The target was the DUF1934 domain-containing protein from Streptococcus sanguinis.

Target sequence: MAKIKIISLDDTDNIIIQIGDKKLEAMISVALYNLKEGEEYDAELTFYMFGDFKLQLAANERYDITHIENYSYAITGKMIDSETIDVGFSISSEWLADYSYLVGQYVTCKLDRLEVNFL

Starting antibody Fv, numbered sequentially along each chain: VH: EVQLVQSGAEVKKPGESLKISCKGSGYFGRNFYIGWVRQMPGKGLEWMGDINTYNSVTTYSEKFKVQVTISADKSISTAYLQWSSLKASDTAMYYCARIAFDYRRGTRTRLDYWGQGTLVTVSS VL: DIVMTQTPLSLSVTPGQPASISCRSSQSLLLSSGDTRLHWYLQKPGQSPQLLIYKVSNRASGVPDRFSGSGSGTDFTLKISRVEAEDVGVYYCSQGADPPFTFGQGTKVEIK

Here is the predicted structure of the unmutated complex.
Amino acid sequence: MAKIKIISLDDTDNIIIQIGDKKLEAMISVALYNLKEGEEYDAELTFYMFGDFKLQLAANERYDITHIENYSYAITGKMIDSETIDVGFSISSEWLADYSYLVGQYVTCKLDRLEVNFL
Amino acid sequence: EVQLVQSGAEVKKPGESLKISCKGSGYFGRNFYIGWVRQMPGKGLEWMGDINTYNSVTTYSEKFKVQVTISADKSISTAYLQWSSLKASDTAMYYCARIAFDYRRGTRTRLDYWGQGTLVTVSS
Amino acid sequence: DIVMTQTPLSLSVTPGQPASISCRSSQSLLLSSGDTRLHWYLQKPGQSPQLLIYKVSNRASGVPDRFSGSGSGTDFTLKISRVEAEDVGVYYCSQGADPPFTFGQGTKVEIK
């Protein structure tokens, strides 16, 4: 879970969120209640992969999230459990399950689609 | 790219049960709403109902409420349409479709992606 | 339930000529937000329906600009500026304003 502020919302699955000093474009995967622009929420950040997923040891021990295109991002951070990477906020995914041997390490990967859930 | 793949055509007799499926590619089992639409031979389109695939909350058209059961299995991104006892009048093409959601108003809006359809034929 | 009424129910068009389909709803489709939830679907022969136009005038992804939608309140129109062979099929208007979602009867478009 992460605290986010909704910056932009329309009648599609697209959302722009603020978390800390970063603005991120993502896709809403689940929302169980009504949302309002400008309001803050506890939300789950996750991702989906269209292609193969690869998780690698990072060259540097740092937190980073860099936009590539559309909903795709390059991230670097610490794998804090078998489902979660910390990049200054938590990103969780079932795609991490095969990489539990990397827990405790700094890792890097490309995400095809950043997603947000409002549960 | 969202795709919905439905189970194959069915030939059945009156009184038999049937469960047809609609599988989403990608994250589809995590999307809110999958709807079912009936098209009787030579006729137009009828919304039957829908399901929120995350929490299984289901809405039915009054016409279909007692005739069918809509369910989902989010672990395999699949929604289902089920009859306990088919009638000849159930002969139709059945489509699943994703329902776009207006998150500001909490309302379903339109059917933006459609499956290929499942033909169900019920005859003696 | 909101009743959707299409005219004509069948339309035979010479290739390259315009076509126009009317749709009327029994209630206004305008929401307090300013959105009007009137949509058009095309079902080509042997295919499933596909979203063509949403919210009166917005073309869905990949839809050619020869398709245009207009109207307000309860009266709406779909226009095809130059009908092509690939435009053959049944066109349905639909409302997403008030459940149960309902469709017009369909307008079958054929080439002469």
């Amino acid at each position: 879970m992460a605290k986010i502020k909704i910056i932009s919302l329309d009648d599609t699955d697209n959302i722009i969120i603020q978390i800390g000093d970063k603005k991120l474009e993502a896709m809403i995967s689940v929302a169980l209640y009504n949302l309002k622009e400008g309001e803050e929420y506890d939300a789950e950040l996750t991702f989906y992969m269209f292609g193969d997923f690869k998780l690698q040891l990072a060259a540097n021990e740092r937190y980073d999230i860099t936009h590539i295109e559309n909903y795709s991002y390059a991230i670097t951070g610490k794998m804090i459990d078998s489902e979660t990477i910390d990049v200054g906020f938590s990103i969780s995914s079932e795609w991490l399950a095969d990489y539990s041997y990397l827990v405790g390490q700094y890792v890097t990967c490309k995400l095809d689609r950043l997603e947000v859930n409002f549960l | 790219e969202v795709q919905l793949v439905q189970s194959g055509a069915e030939v059945k007799k009156p009184g038999e049960s049937l469960k047809i499926s609609c599988k989403g590619s990608g994250y589809f089992g995590r999307n809110f709403y999958i709807g079912w639409v009936r098209q009787m031979p030579g006729k137009g389109l009828e919304w039957m109902g829908d399901i929120n695939t995350y929490n299984s909350v289901t809405t039915y058209s009054e016409k279909f409420k007692v005739q069918v059961t809509i369910s989902a299995d989010k672990s395999i991104s699949t929604a289902y349409l089920q009859w306990s006892s088919l009638k000849a009048s159930d002969t139709a093409m059945y489509y699943c479709a994703r329902i776009a959601f207006d998150y500001r108003r909490g309302t379903r809006t339109r059917l933006d992606y459609w499956g290929q359809g499942t033909l169900v034929t019920v005859s003696s | 339930d909101i009743v959707m009424t299409q005219t004509p129910l069948s339309l035979s068009v010479t290739p390259g000529q315009p076509a126009s389909i009317s749709c009327r709803s029994s209630q206004s489709l305008l929401l307090s937000s300013g959105d009007t939830r009137l949509h058009w679907y095309l079902q080509k022969p042997g295919q499933s329906p596909q979203l063509l136009i949403y919210k009166v005038s917005n073309r869905a992804s990949g839809v050619p600009d020869r398709f245009s939608g207009s109207g307000s309140g309860t009266d709406f129109t779909l226009k095809i500026s130059r009908v092509e062979a690939e435009d053959v099929g049944v066109y349905y208007c639909s409302q997403g304003a008030d459940p149960p979602f309902t469709f017009g009867q369909g307008t079958k478009v054929e080439i002469k």

All structures and binding outcomes here were predicted by computation, not measured.

## Candidate 1

The first mutations were heavy arginine 30 to leucine and heavy asparagine 31 to threonine, in CDR-H1. The starting design could not be placed reliably on the target, so its contacts were unknown. With both mutations in, predicted affinity held about level. The variant could not be placed either, and the start remained the running best.

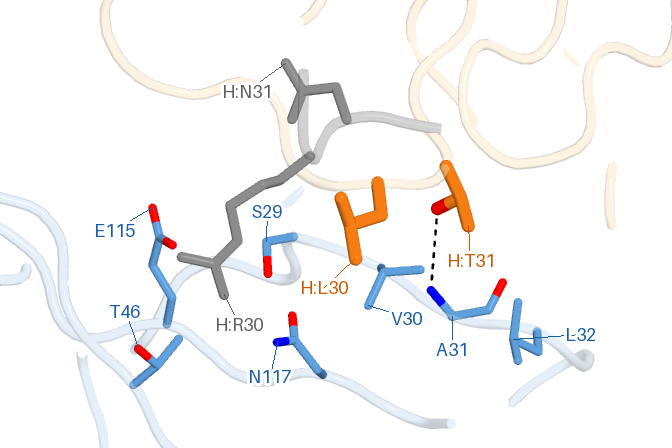
Heavy arginine 30 to leucine and asparagine 31 to threonine near target Ser29 and Val30, with old side chains gray, new ones orange and target residues blue. In every panel, a dashed line is a polar contact in that particular model; the text follows the consensus of the predictions, so the two can differ.

## Candidate 2

Heavy phenylalanine 32 to tyrosine in CDR-H1 came with heavy tyrosine 103 to glutamine in CDR-H3, again with no contacts to go on. In this variant, the modelled interaction was weakened. No dependable structure emerged to explain why, and both mutations were dropped.

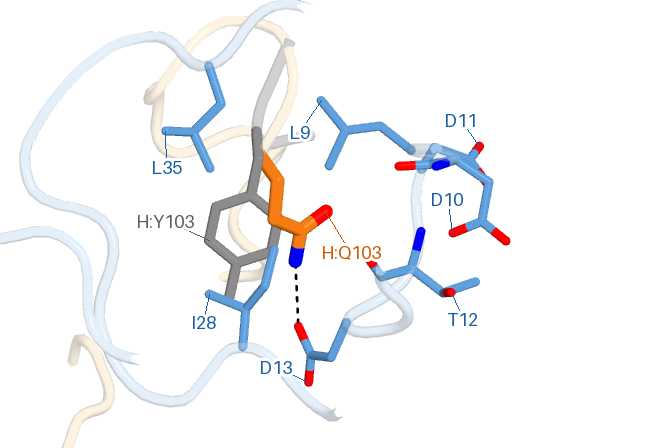
Heavy tyrosine 103 to glutamine, with target Asp13, Ile28 and Leu35.

## Candidate 3

Still on the starting design came heavy asparagine 31 to tyrosine and, in CDR-H3, heavy glycine 106 to methionine. The pair was predicted to be highly beneficial for binding and became the running best.

The complex now took a definite shape. Heavy Tyr31 lay against target Val30 and made a backbone hydrogen bond to target Ser29, while heavy Met106 covered target Leu32, Tyr33 and Asn34. Larger, mostly nonpolar side chains probably gave a grip on this partly hydrophobic loop, though neither mutation could be credited alone.

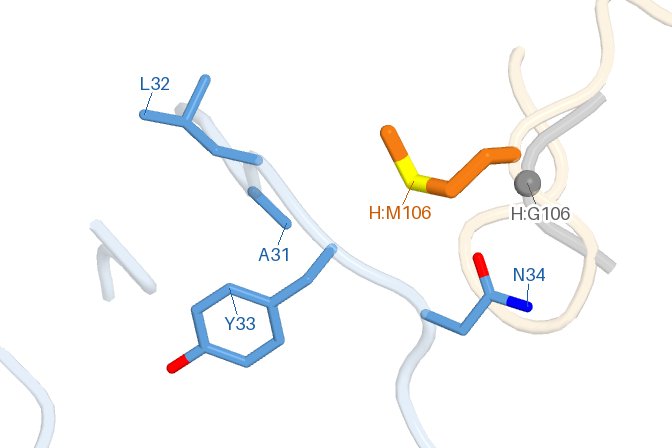
Heavy glycine 106 to methionine, with target Leu32, Tyr33 and Asn34.

## Candidate 4

Heavy arginine 30 to glutamine was paired with light aspartate 35 to asparagine in CDR-L1. Arg30 had a salt bridge to target Glu94 and a backbone hydrogen bond to target Ser29; Asp35 sat near the like charge of target Asp11.

The prediction was a major setback, and the pair was discarded. The binder lost its reliable placement. Removing the salt bridge may have mattered at this stage, but easing a repulsion should have helped, so the cause stayed unclear.

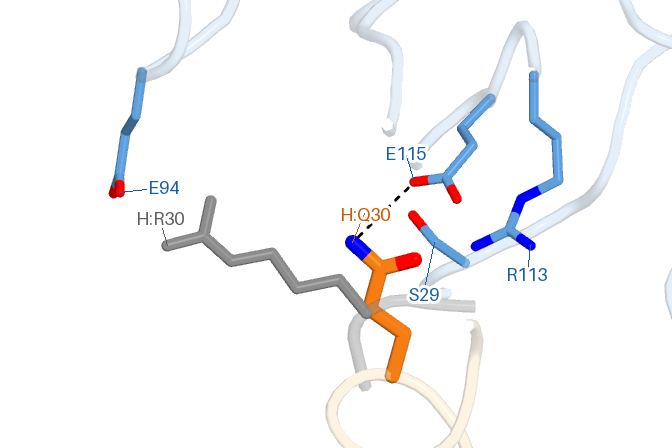
Heavy arginine 30 to glutamine, with target Ser29 and Glu94.

## Candidate 5

Next were heavy tyrosine 27 to phenylalanine and heavy phenylalanine 101 to arginine. Tyr27, in CDR-H1, rested on target Phe50 and made a backbone hydrogen bond to target Arg113. Phe101, in CDR-H3, only grazed target Asp11 and Thr12.

With these in the binder, predicted affinity fell sharply, and neither was kept. Without a trustworthy complex, the lost hydroxyl and the swap of a ring for a charge both remained suspects.

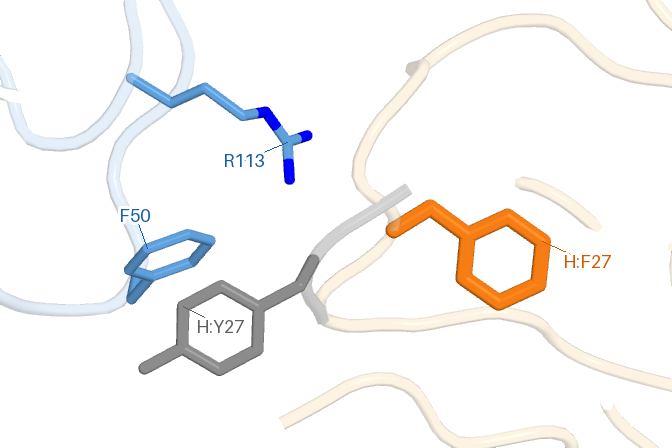
Heavy tyrosine 27 to phenylalanine, overlaid on the earlier pose, with target Phe50 and Arg113.

## Candidate 6

This candidate combined heavy glycine 26 to isoleucine in CDR-H1 with heavy asparagine 52 to leucine in CDR-H2. Gly26 offered only a backbone hydrogen bond to target Arg113, and Asn52 had no consistent contact. The computed interaction was strengthened, making this the running best.

Ile26 kept that bond and nestled against target Tyr48 and Phe50, whereas Leu52 just brushed target Val30 and Leu32. Heavy Tyr31 gained packing against target Ser29, and heavy Arg104 lost its packing against target Asp11. Covering two aromatic rings with isoleucine seemed the likeliest source of the gain, although it was not tested alone.

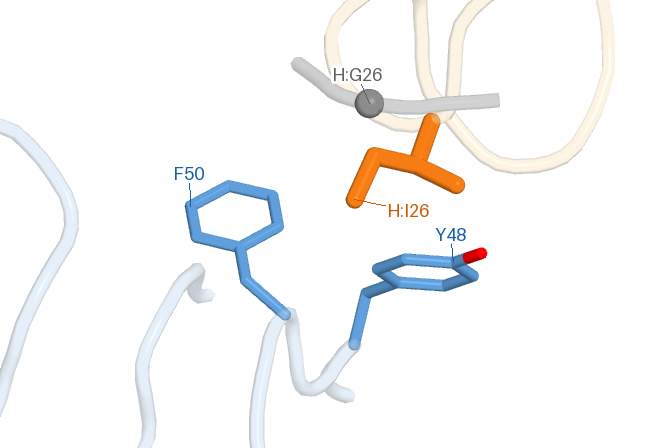
Heavy glycine 26 to isoleucine, with target Tyr48 and Phe50.

## Candidate 7

Heavy isoleucine 26 to glycine came with heavy arginine 30 to lysine. Ile26 had touched target Tyr48, Phe50 and Arg113, and Arg30 target Ser29 and Glu94. Relative to the running best, the pair was predicted to be detrimental and was set aside.

Lys30 kept the salt bridge but not the Ser29 bond, and Gly26 no longer covered the rings. Those losses probably outweighed a new contact between heavy Met106 and target Ala31.

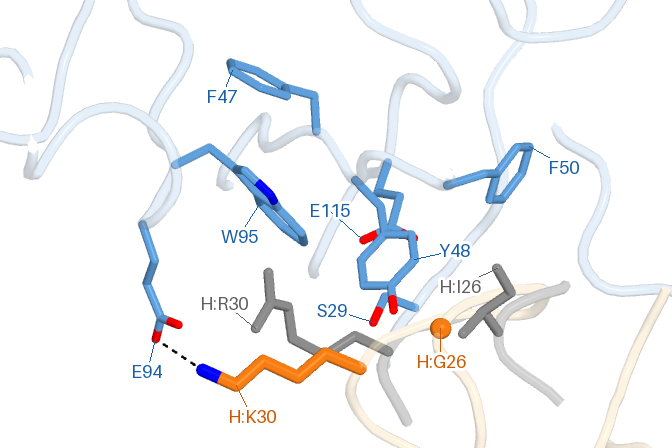
Heavy arginine 30 to lysine and isoleucine 26 to glycine, with target Ser29, Tyr48, Phe50 and Glu94.

## Candidate 8

The mutations were heavy tyrosine 31 to asparagine and heavy methionine 106 to arginine. Tyr31 had rested on target Ser29 and Val30, and Met106 on target Leu32 through Asn34. This was a predicted setback and was not carried forward.

Both replacements reached the same partners, but backbone hydrogen bonds from heavy Ile26, Arg30 and Arg104 to target Arg113, Ser29 and Asn34, respectively, disappeared, while Ile26 gained one to target Tyr48. The more polar pair may have seated the loops less well.

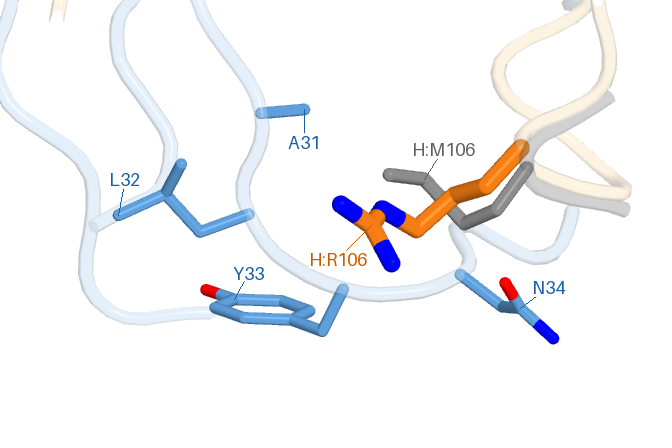
Heavy methionine 106 to arginine, with target Leu32, Tyr33 and Asn34.

## Candidate 9

Heavy glycine 29 to tryptophan accompanied heavy tyrosine 103 to leucine. Gly29, in CDR-H1, skimmed target Met27, Ser29, Arg113 and Glu115. Tyr103 sat among target Asp13, Ile28, Ala31 and Leu35, bonding backbone to backbone with Leu35.

Once these went in, predicted affinity dropped steeply, and the running best stood. No reliable arrangement remained. Tryptophan may have crowded a tight spot, leucine may have underfilled the tyrosine's site, or both.

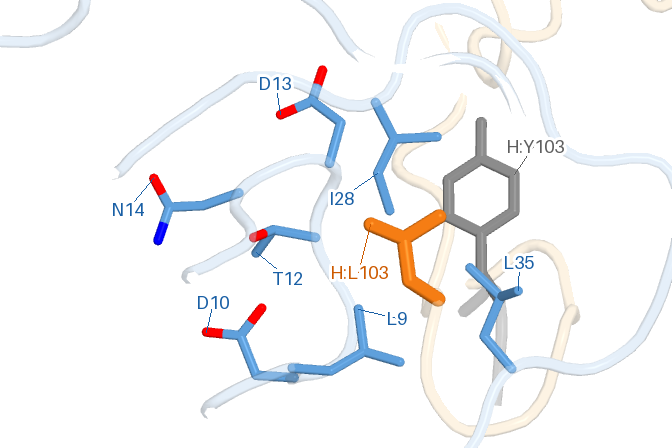
Heavy tyrosine 103 to leucine, overlaid on the earlier pose, with target Asp13, Ile28 and Leu35.

## Candidate 10

Heavy tyrosine 31 to phenylalanine was joined by heavy arginine 105 to threonine in CDR-H3. Tyr31 contacted target Ser29 and Val30, while Arg105 hardly reached target Asn34. The modelled interaction was strengthened, and this variant became the running best.

Both new residues repeated the old contacts, which left the gain unexplained but suggested that the hydroxyl at heavy 31 was dispensable.

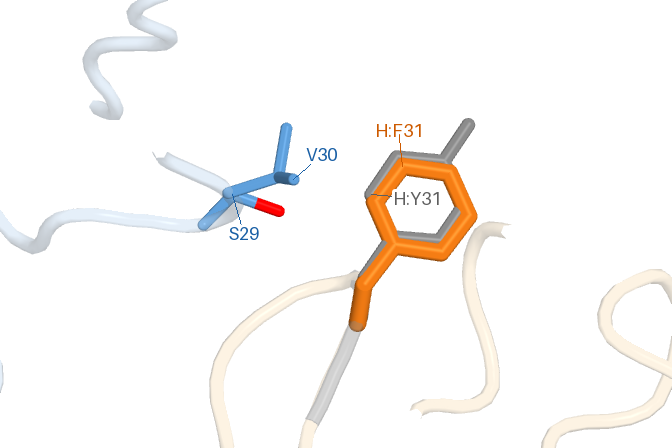
Heavy tyrosine 31 to phenylalanine, with target Ser29 and Val30.

## Candidate 11

Here came heavy tyrosine 103 to phenylalanine and heavy methionine 106 to isoleucine. Tyr103 had met target Asp13, Ile28, Ala31 and Leu35, and Met106 had spanned target Leu32 through Asn34. The pair was computed to be detrimental against the running best and was dropped.

Phe103 kept the tyrosine's contacts, but Ile106 missed Leu32. Heavy Phe28 and Arg30 also lost their respective backbone hydrogen bonds to target Arg113 and Ser29. The shorter, branched isoleucine was a plausible cause, though the missing hydroxyl could not be excluded.

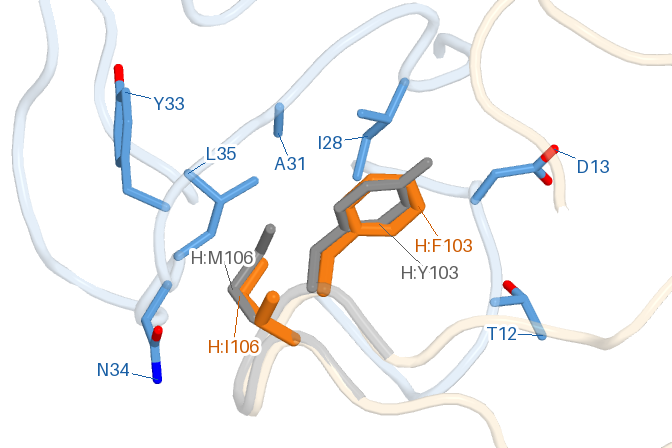
Heavy tyrosine 103 to phenylalanine and methionine 106 to isoleucine, with target Ile28, Tyr33, Asn34 and Leu35.

## Candidate 12

Heavy isoleucine 26 to glycine and heavy arginine 30 to lysine returned on the newer running best. Ile26 still covered target Tyr48 and Phe50, but Arg30 now had only its backbone hydrogen bond to target Ser29. The pair was a predicted setback and was left out.

Lys30 stayed bonded to Ser29, while Gly26 scarcely reached the rings. Heavy Tyr27 and Phe28 lost their backbone bonds to target Arg113, although Tyr27 gained packing there and on target Met27. Isoleucine had probably helped anchor this stretch.

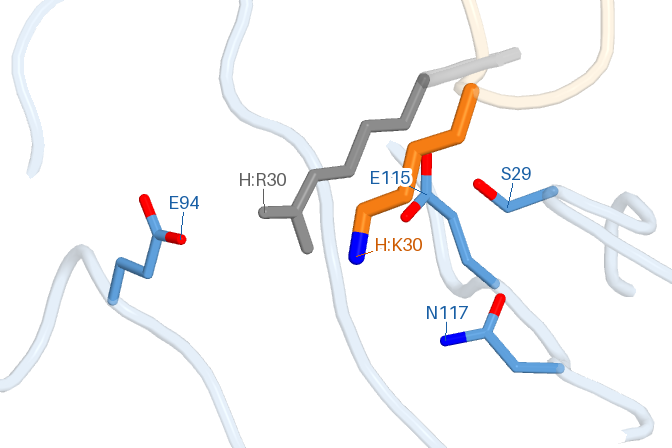
Heavy arginine 30 to lysine, with target Ser29 and Glu94.

## Candidate 13

Heavy arginine 30 to glutamine came with heavy tyrosine 54 to phenylalanine in CDR-H2. Arg30 bonded to target Ser29, and Tyr54 lay against target Val30, Leu32 and Leu119. With both in place, predicted affinity roughly held, leaving the running best unchanged.

Gln30 added a backbone-to-backbone bond with Ser29 and packing against Val30. Phe54 lost Leu119, and heavy Phe28 lost its bond to target Arg113, so gains and losses may have cancelled. A positive charge at heavy 30 appeared unnecessary here.

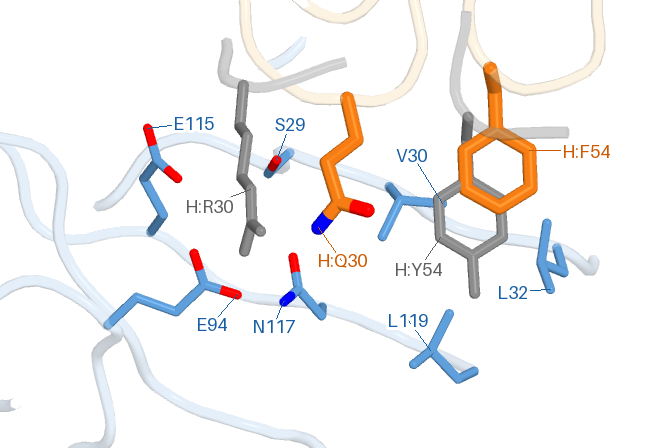
Heavy arginine 30 to glutamine and tyrosine 54 to phenylalanine, with target Ser29, Val30, Leu32 and Leu119.

## Candidate 14

Heavy isoleucine 26 to glycine was combined with heavy phenylalanine 31 to arginine. Ile26 had covered target Tyr48 and Phe50, and Phe31 target Ser29 and Val30. In this variant, the predicted interaction was greatly weakened, and neither mutation was kept.

Gly26 only grazed the rings, and Arg31 retained just Val30. Heavy 26 and 28 lost their backbone bonds to target Arg113, heavy 30 and 31 lost theirs to Ser29, and heavy Tyr54 left Val30. Heavy Arg30 gained a salt bridge to target Glu115 but approached the like charge of Arg113. Removing two hydrophobic anchors together probably unseated CDR-H1.

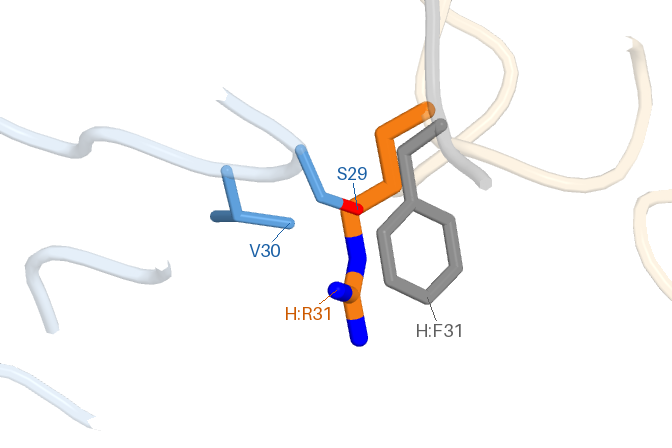
Heavy phenylalanine 31 to arginine, with target Ser29 and Val30.

## What the predictions favored

Candidate 10 was the best overall, with far better predicted binding than the start. It carried heavy Ile26, Phe31, Leu52, Thr105 and Met106.

Its sequence: VH: EVQLVQSGAEVKKPGESLKISCKGSIYFGRFFYIGWVRQMPGKGLEWMGDILTYNSVTTYSEKFKVQVTISADKSISTAYLQWSSLKASDTAMYYCARIAFDYRTMTRTRLDYWGQGTLVTVSS VL: DIVMTQTPLSLSVTPGQPASISCRSSQSLLLSSGDTRLHWYLQKPGQSPQLLIYKVSNRASGVPDRFSGSGSGTDFTLKISRVEAEDVGVYYCSQGADPPFTFGQGTKVEIK

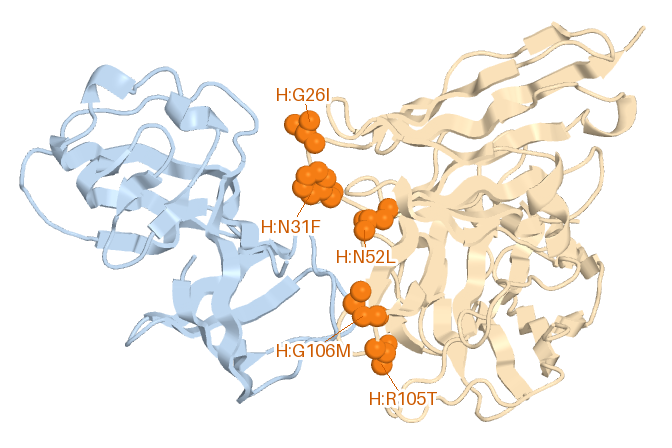
The whole final complex, with the target pale blue, the binder pale orange and side chains that differ from the start as orange spheres.

The predictions favored hydrophobic side chains on the heavy loops, though paired mutations made each preference an inference. These were an aliphatic residue at heavy 26 against target Tyr48 and Phe50, an aromatic ring at heavy 31 against target Ser29 and Val30, tyrosine at heavy 103 beside target Ile28 and Leu35, and a long, unbranched methionine at heavy 106 across target Leu32 through Asn34.

Around them, the best model had heavy Tyr27 and Tyr54 adding packing, and backbone hydrogen bonds to target Ser29, Asn34, Leu35 and Arg113. Basic residues met the acidic loop, with heavy Arg98 bridging to target Asp13, and heavy Arg110 and light Lys55 to target Asp11.

The combinations to avoid were those that stripped the side chain from heavy 26, made heavy 31 small and polar or charged, removed the ring at heavy 103, branched or charged heavy 106, or put tryptophan at heavy 29 or arginine at heavy 101.